Substitutions in a minibinder against a bacterial sigma factor

The target is a bacterial RNA polymerase sigma factor of the sigma-70 family.

Target sequence: MDAERRIRRNIEDILQNHDQEIMTIDAQIEAERAALEADLESIRARAYPSIKYDDVRVQTTSDPDSKMVHIVEAIERRRKRAERNIAALEERRRQIEAVYHNILSLDTKSKCVLLTLYYPKRTYEEAAEILNVDVSTIARRRKDAIASLVKRFWHTEKNRLPANEEKCVKI

Starting binder sequence: MVERLSSSGAYRIRYRDPDTGETYDVILYFNSNGDVKYVYIDGDLYFYFFFPLSPEIERIIEDAVRLVR

A model of the two together, with the target as the first chain:
């Protein structure tokens, strides 16, 4: 129940916003790369902060390798997080494109009503004029087409449920 | 603690799991319908929309949403 409704709401959001969502995702990927670079610069700055003023240099030489190991580990953790976030964004991008591609596989009436309403986005009145049908016909065909799209998307994407998205807790 | 981020309308929550005592830095992003769109949890990005996430992640998100609403 909640899964089907969740998929339908997400599909409807994508249909309303396809091009903007793609642009936003691409911008978010670049933002992840920029944030990674900034964070790595900050970590490295802490690694070589005040060589002239680093009291650790004077008193803690007994375990200098431990400090360097922690710095390397911090850099690697941050790189891996950026990689995971970019992979999530790329998967979302693919899912948005998959909605469009699943529309192309629907029966002719369903395909035509969804393409006319959403690619590009149009009012029901505009779509009715283009397709030469009543507005009530647009509303009914859209409803049926969305139901078909949700079922098709569920079946084509269910086997792709990512096992690796289960990890949330840092230990 | 709940803080609204000015530019995006997102909410930042320092969430503590009542069962484990662990804390998380959660940032919730909502779409125009008021649904959660995506979430950062300790800097890790999760999309909430199509399929269920792990039960632990779903609980963190749901609890954080209750703190905002």
């Amino acid at each position: 129940m909640d899964a089907e409704r969740r998929i339908r709401r997400n599909i409807e959001d994508i249909l309303q916003n396809h091009d903007q969502e793609i642009m936003t995702i691409d911008a978010q990927i670049e933002a992840e790369r920029a944030a990674l670079e900034a964070d790595l610069e900050s970590i490295r700055a802490r690694a070589y902060p005040s060589i002239k003023y680093d009291d650790v240099r004077v008193q803690t030489t007994s375990d200098p390798d431990s400090k360097m190991v922690h710095i390397v580990e911090a850099i690697e953790r941050r790189r891996k997080r950026a990689e995971r976030n970019i992979a999530a964004l790329e998967e979302r991008r693919r899912q948005i494109e998959a909605v469009y591609h699943n529309i192309l596989s629907l029966d002719t009436k369903s395909k035509c009503v969804l393409l006319t309403l959403y690619y590009p986005k149009r009012t029901y009145e505009e779509a009715a004029e283009i397709l030469n049908v009543d507005v009530s016909t647009i509303a009914r065909r859209r409803k049926d087409a969305i139901a078909s799209l949700v079922k098709r998307f569920w079946h084509t994407e269910k086997n792709r449920l990512p096992a690796n998205e289960e990890k949330c807790v840092k230990i | 603690m709940v803080e609204r981020l000015s530019s995006s309308g997102a909410y930042r929550i320092r969430y503590r799991d009542p069962d484990t005592g662990e804390t998380y830095d959660v940032i919730l992003y909502f779409n125009s319908n008021g649904d959660v769109k995506y979430v950062y949890i300790d800097g890790d990005l999760y999309f909430y929309f199509f399929f269920p996430l792990s039960p632990e992640i779903e609980r963190i998100i749901e609890d954080a949403v209750r703190l905002v609403r």

All structures and binding outcomes here are computed predictions, not measurements.

1. The starting design is the current lead. Its strand residue L45 touches target N85 and L89, and its F47 lies against target A88, L89 and R92. What does L45I/F47R do to binding? It is predicted to impair binding severely, with no reliable bound arrangement. Arginine may be repelled by target R92, though neither substitution is tested alone.

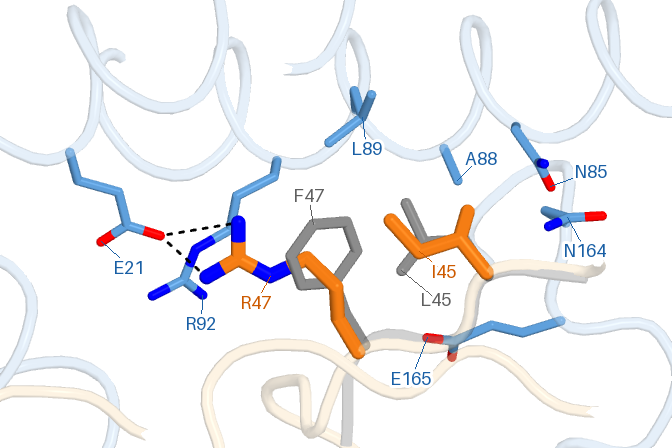
L45I/F47R, with old side chains gray, new ones orange, and target residues including N85, L89 and R92 blue. These views use one predicted model apiece and draw its polar contacts as dashes; a bond that most other predictions lack is treated as absent in the text.

2. Binder D35 pairs with target R9, Y38 grazes target Q28, Y40 hydrogen-bonds to target E32, and F47 meets target A88, L89 and R92. True or false: would D35E/Y38F/Y40F/F47R outperform the current lead? False, it is predicted to fall far short. Again no dependable complex emerges. The shared F47R, which puts charge on a partly nonpolar patch, is the likeliest cause.

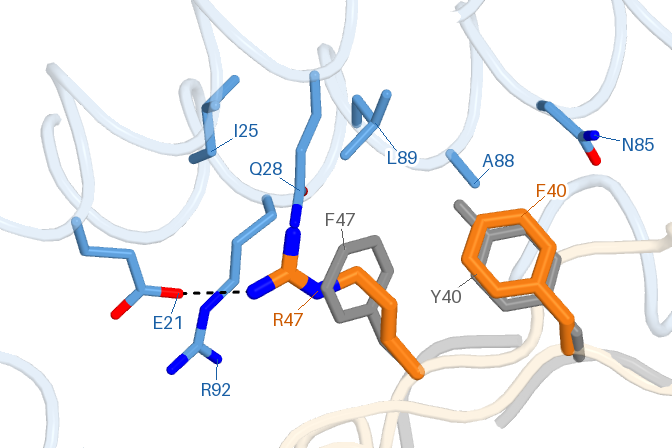
F47R and Y40F near target Q28, A88, L89 and R92.

3. In the binder's loops, D42 brushes target R81, while F50 nestles among target I7, N10, I14, Q95 and F153. Is D42Y/F50L positive, negative or null for predicted affinity? Null, most likely, so the lead stays. Binder Y42 remains peripheral, and L50 meets target I7, F153 and E157, suggesting that leucine supplies comparable nonpolar contact.

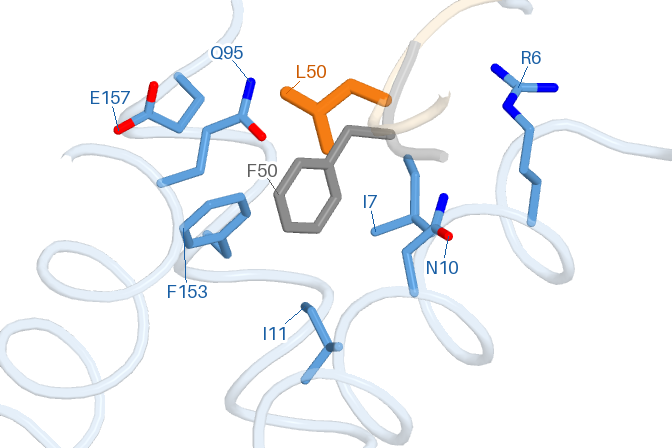
F50L beside target I7, F153 and E157.

4. Binder L45 touches target L89 and makes a backbone hydrogen bond to target N85; the binder's helical E56 has no lasting partner. Compared with the current lead, does L45I/E56R bind better? Yes, predicted binding improves, and this candidate becomes the lead. The I45 backbone bonds to target K167 as well as N85, while R56 skims target C168. Isoleucine's preference for strands may help, but so may the charge reversal.

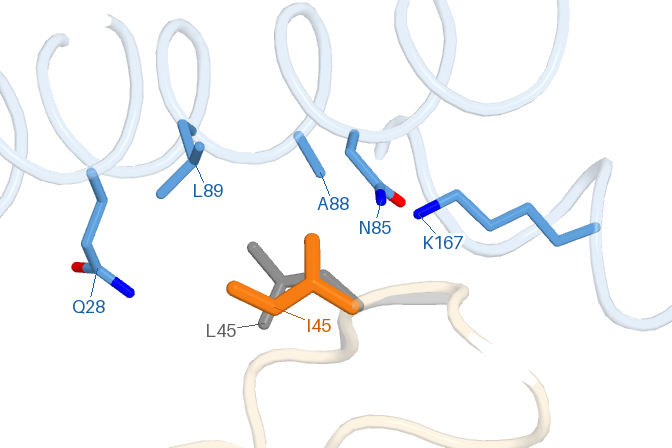
L45I with target N85, L89 and K167.

5. Binder Y40 bonds to target E32, I45 to target N85 and K167, F50 sits by target I7 and F153, and R56 skims target C168. How does Y40W/I45F/F50W/R56L affect binding? It impairs modelled binding. The binder shifts, with W40 and F45 against target N85 and W50 reaching target W154. The bulkier rings may force a poorer fit.

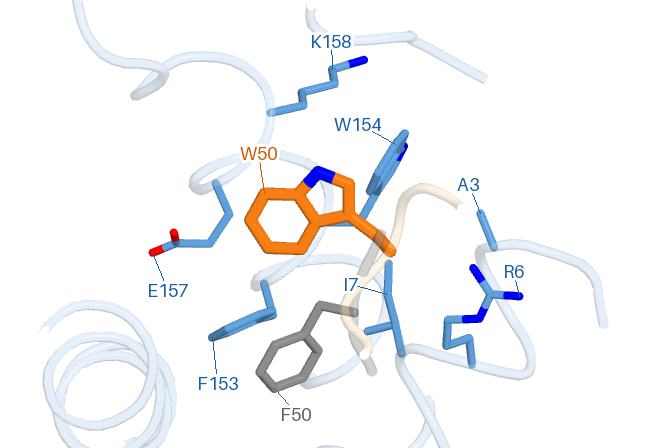
F50W among target I7, F153, W154 and E157.

6. Binder loop residue F49 rests on target N10 and R92, while F50 contacts a patch including target I7, I11 and I14. True or false: would F49W/F50N beat the current lead? False, it is expected to underperform. The binder moves, W49 lacks the former backbone bond to target N10, and N50 makes only glancing contact. Either substitution could be responsible.

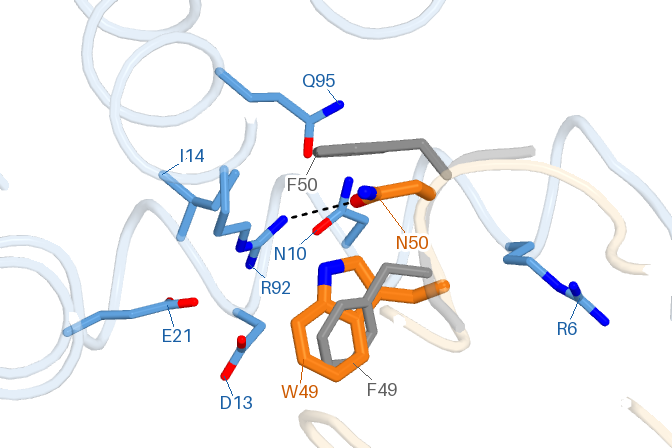
F49W/F50N near target N10, R92 and Q95.

7. Binder F50 occupies that same patch, and loop residue S54 hardly reaches target E165. Does F50Y/S54M rate as positive, negative or null for affinity? Most likely null, by prediction. Binder Y50 hydrogen-bonds to target E157, and M54 lies along target E166 and K167. The binder also shifts and loses its bond to target E32, so gains and losses may cancel.

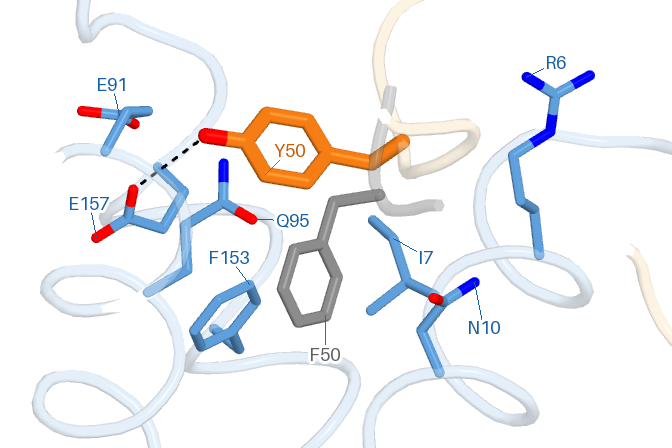
F50Y beside target I7, Q95, F153 and E157.

8. Binder F47 covers target A88, L89 and R92, and the binder's helical E58 forms a salt bridge with target R6. Does F47Y/E58Y improve on the current lead? No, predicted binding declines sharply. In the shifted complex, Y47 loses target A88, and Y58 hydrogen-bonds to target R6 without pairing charges. A hydroxyl may suit the patch beneath position 47 poorly, though its effect is not isolated.

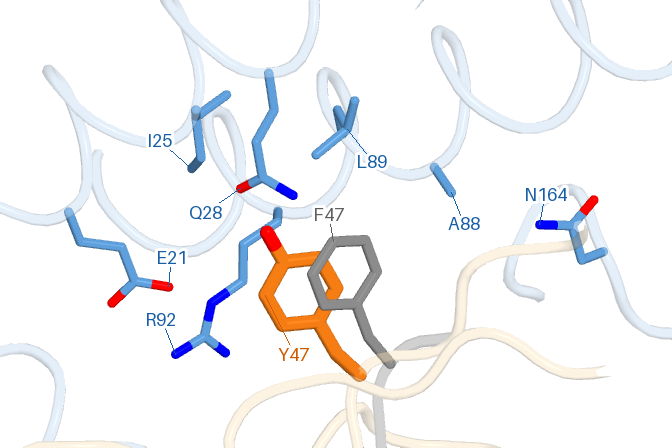
F47Y facing target A88, L89 and R92.

9. Binder F50 lies by target I7 and F153, and its loop neighbor F51 meets target I7, W154 and E157. What does F50L/F51N do to binding? It leaves predicted binding about unchanged. Binder N51 makes little contact, but L50 takes up target W154 and E157, and F49 reaches target I7 and I11. The loop apparently compensates by rearranging.

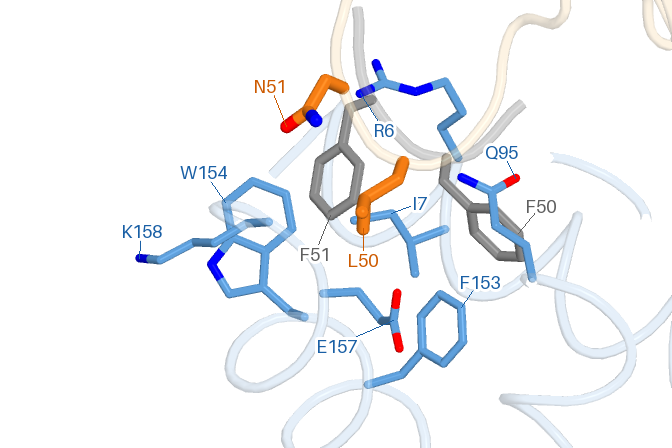
F50L/F51N near target I7, F153, W154 and E157.

10. Binder loop residue N31 grazes target D13, and strand residue K37 forms a salt bridge with target E21. True or false: would N31D/K37Y outperform the current lead? False, it is predicted to do worse. Binder D31 brings negative charge close to target D13, while Y37 offers target E21 a hydrogen bond but no opposite charge. Both plausibly suit this acidic surface less well.

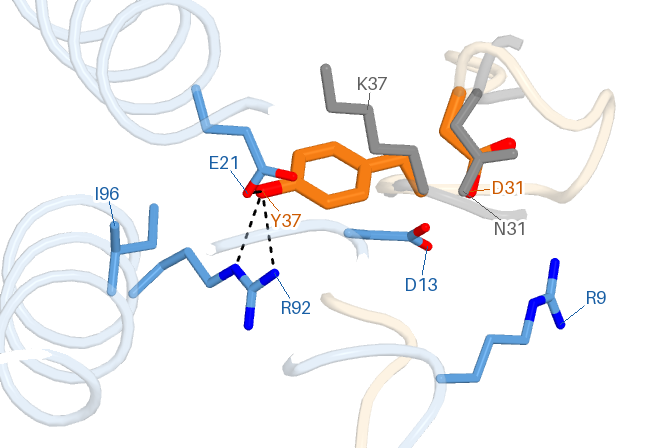
N31D/K37Y opposite target D13 and E21.

11. Binder Y40 bonds to target E32, and E58 pairs with target R6. Is Y40K/E58D positive, negative or null for computed affinity? Negative, most likely. The binder shifts, and neither new residue holds a contact. Aspartate may be too short, but each interaction has disappeared before without a net penalty, so neither loss clearly explains the result.

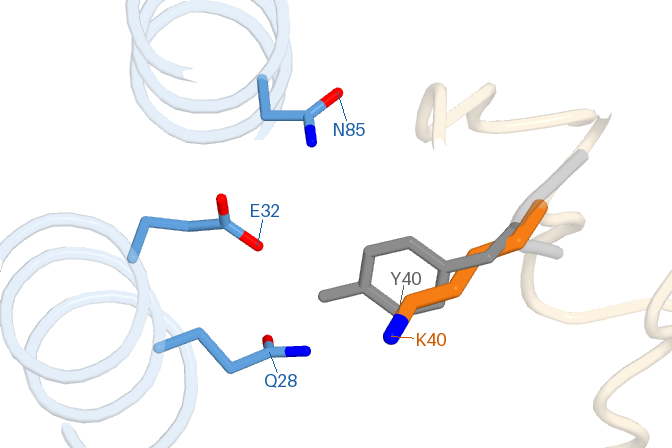
Y40K near target Q28, E32 and N85.

12. Binder F50 still contacts the patch around target I7, while loop residue P52 only brushes target R6. Does F50N/P52R bind better than the current lead? Yes, modelled binding improves, and both substitutions carry forward. In the repositioned binder, N50 touches little, but R52 hydrogen-bonds to the backbone of target E157, K158 and R160 and rests on target P162. Arginine suits exposed carbonyls near a helix end, which may outweigh the lost packing.

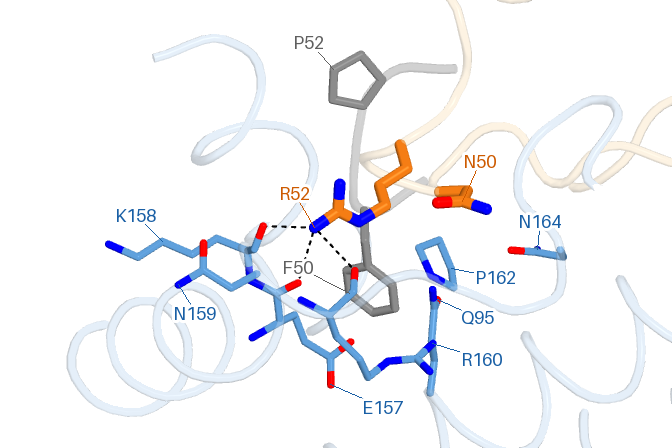
F50N/P52R with target E157, K158, R160 and P162.

13. Binder K37 now pairs with target D13 and E21, Y40 bonds to target E32, F51 meets target I7, W154 and E157, and R52 holds the target backbone. What effect does K37H/Y40S/F51M/R52E have? It greatly impairs predicted binding, leaving no trustworthy complex. Losing positive charge at binder positions 37 and 52 is a plausible cause, although the lost rings may matter too.

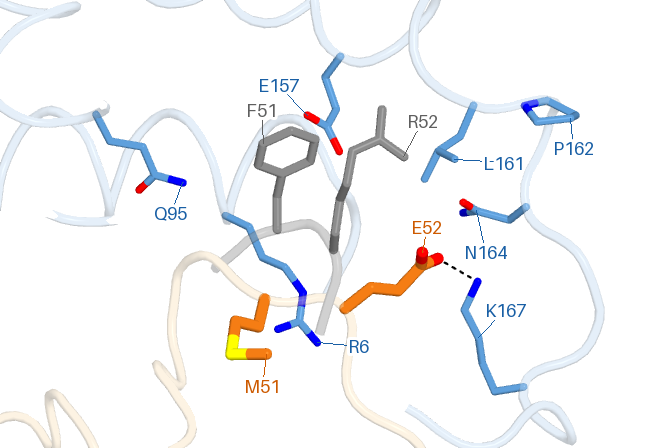
R52E and F51M near target R6, E157 and P162.

14. On the binder's strand, D44 touches target R81 and pairs with target R84, and Y46 grazes target K167; its loop residues N33 and S54 lack steady partners. True or false: would N33M/D44E/Y46F/S54P surpass the current lead? True, it is predicted to, and it takes the lead. Binder M33 lies across target R9, E12 and D13, with a backbone bond to that arginine. Binder E44 keeps the salt bridge, while F46 and P54 make no lasting contact. Methionine's added packing may contribute, but the credit cannot be divided.

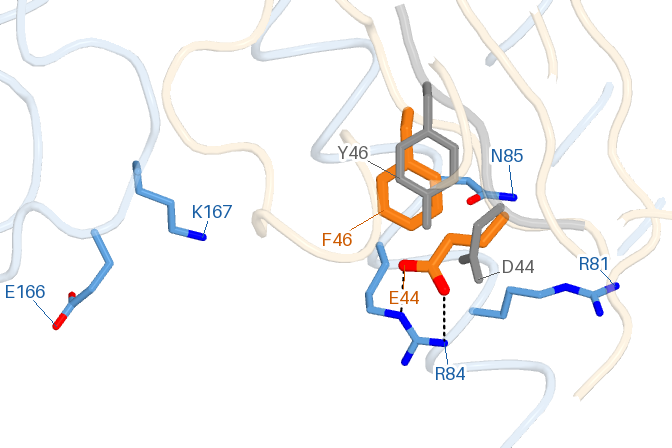
D44E and Y46F near target R81, R84 and K167.

15. Binder loop residue S32 skims target N17, and the binder's helical D63 has no steady contact. How does S32D/D63E rate for predicted affinity: positive, negative or null? Null, most likely. Both positions remain about as uninvolved as before, which probably explains the tie.

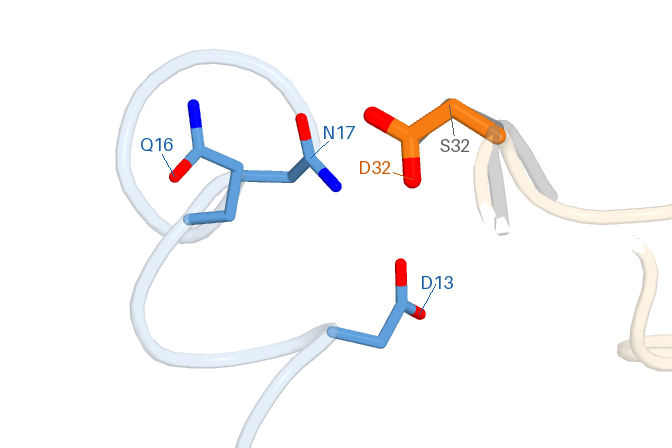
S32D beside target D13, Q16 and N17.

16. Binder S32 still skims target N17, and V65, in the binder's helix, has no target partner. Does S32D/V65A improve on the current lead? No, computed binding is on a par. Binder D32 stays marginal and A65 uninvolved, suggesting that neither site bears much of the interface.

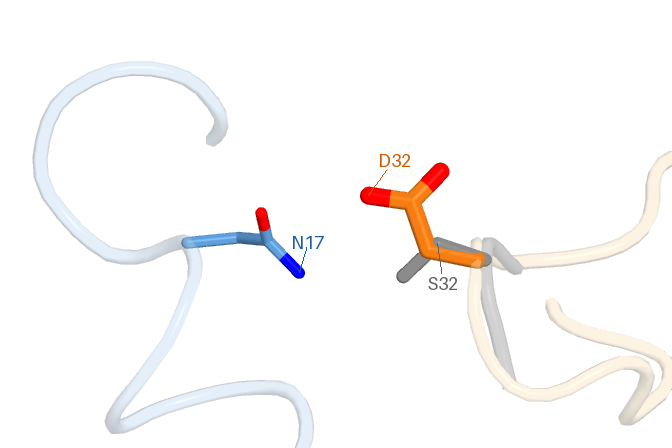
S32D beside target N17.

17. Binder M33 spans target R9, E12 and D13, and R52 bonds to the backbone of target R160. What does M33R/R52E do to binding? It is predicted to weaken it. Binder R33 trades that packing for a salt bridge with target E12, and E52 disengages. Glutamate cannot donate hydrogen bonds to carbonyls as arginine does, a likely cost, though M33R may also hurt.

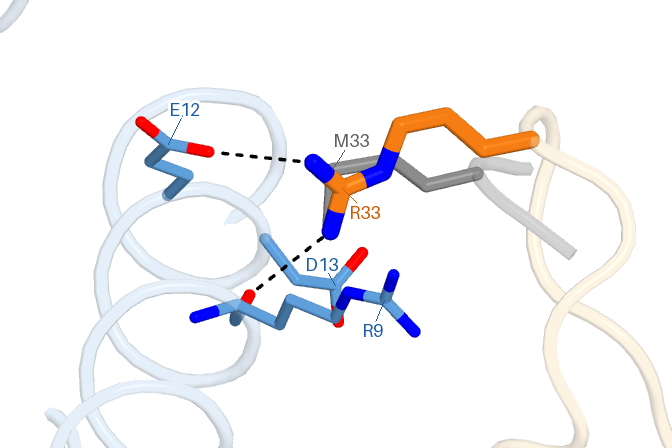
M33R facing target R9, E12 and D13.

The best design is candidate 14, which carries N33M/D44E/L45I/Y46F/F50N/P52R/S54P/E56R and is predicted to bind far better than the start.

Final binder sequence: MVERLSSSGAYRIRYRDPDTGETYDVILYFNSMGDVKYVYIDGEIFFYFNFRLPPRIERIIEDAVRLVR

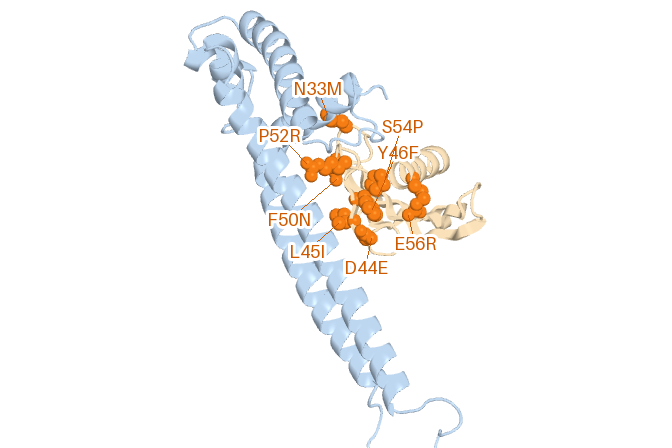
The final complex, with the target pale blue, the binder pale orange and the substituted side chains as orange spheres.

Since substitutions always come in groups, individual preferences are inferences. The predictions favor a binder strand with nonpolar I45 and F47 against the target helix from N85 to R92, and acidic E44 beside target R84. They also favor positive K37 facing target D13 and E21, arginine at binder position 52 reaching the backbone of target R160, and flexible M33 over target R9 to D13. Acidic binder residues D35 and E58 pair with target R9 and R6, respectively, while aromatic Y48, F49 and F51 cover the area around target R6, I7, N10 and F153.

Binder positions 32, 63 and 65 tolerate the changes tried, and 50 and 51 can give up their rings in some combinations. The predictions disfavor candidates that put arginine or tyrosine at binder position 47, place glutamate at 52, replace K37 or E58, or enlarge several interface side chains at once.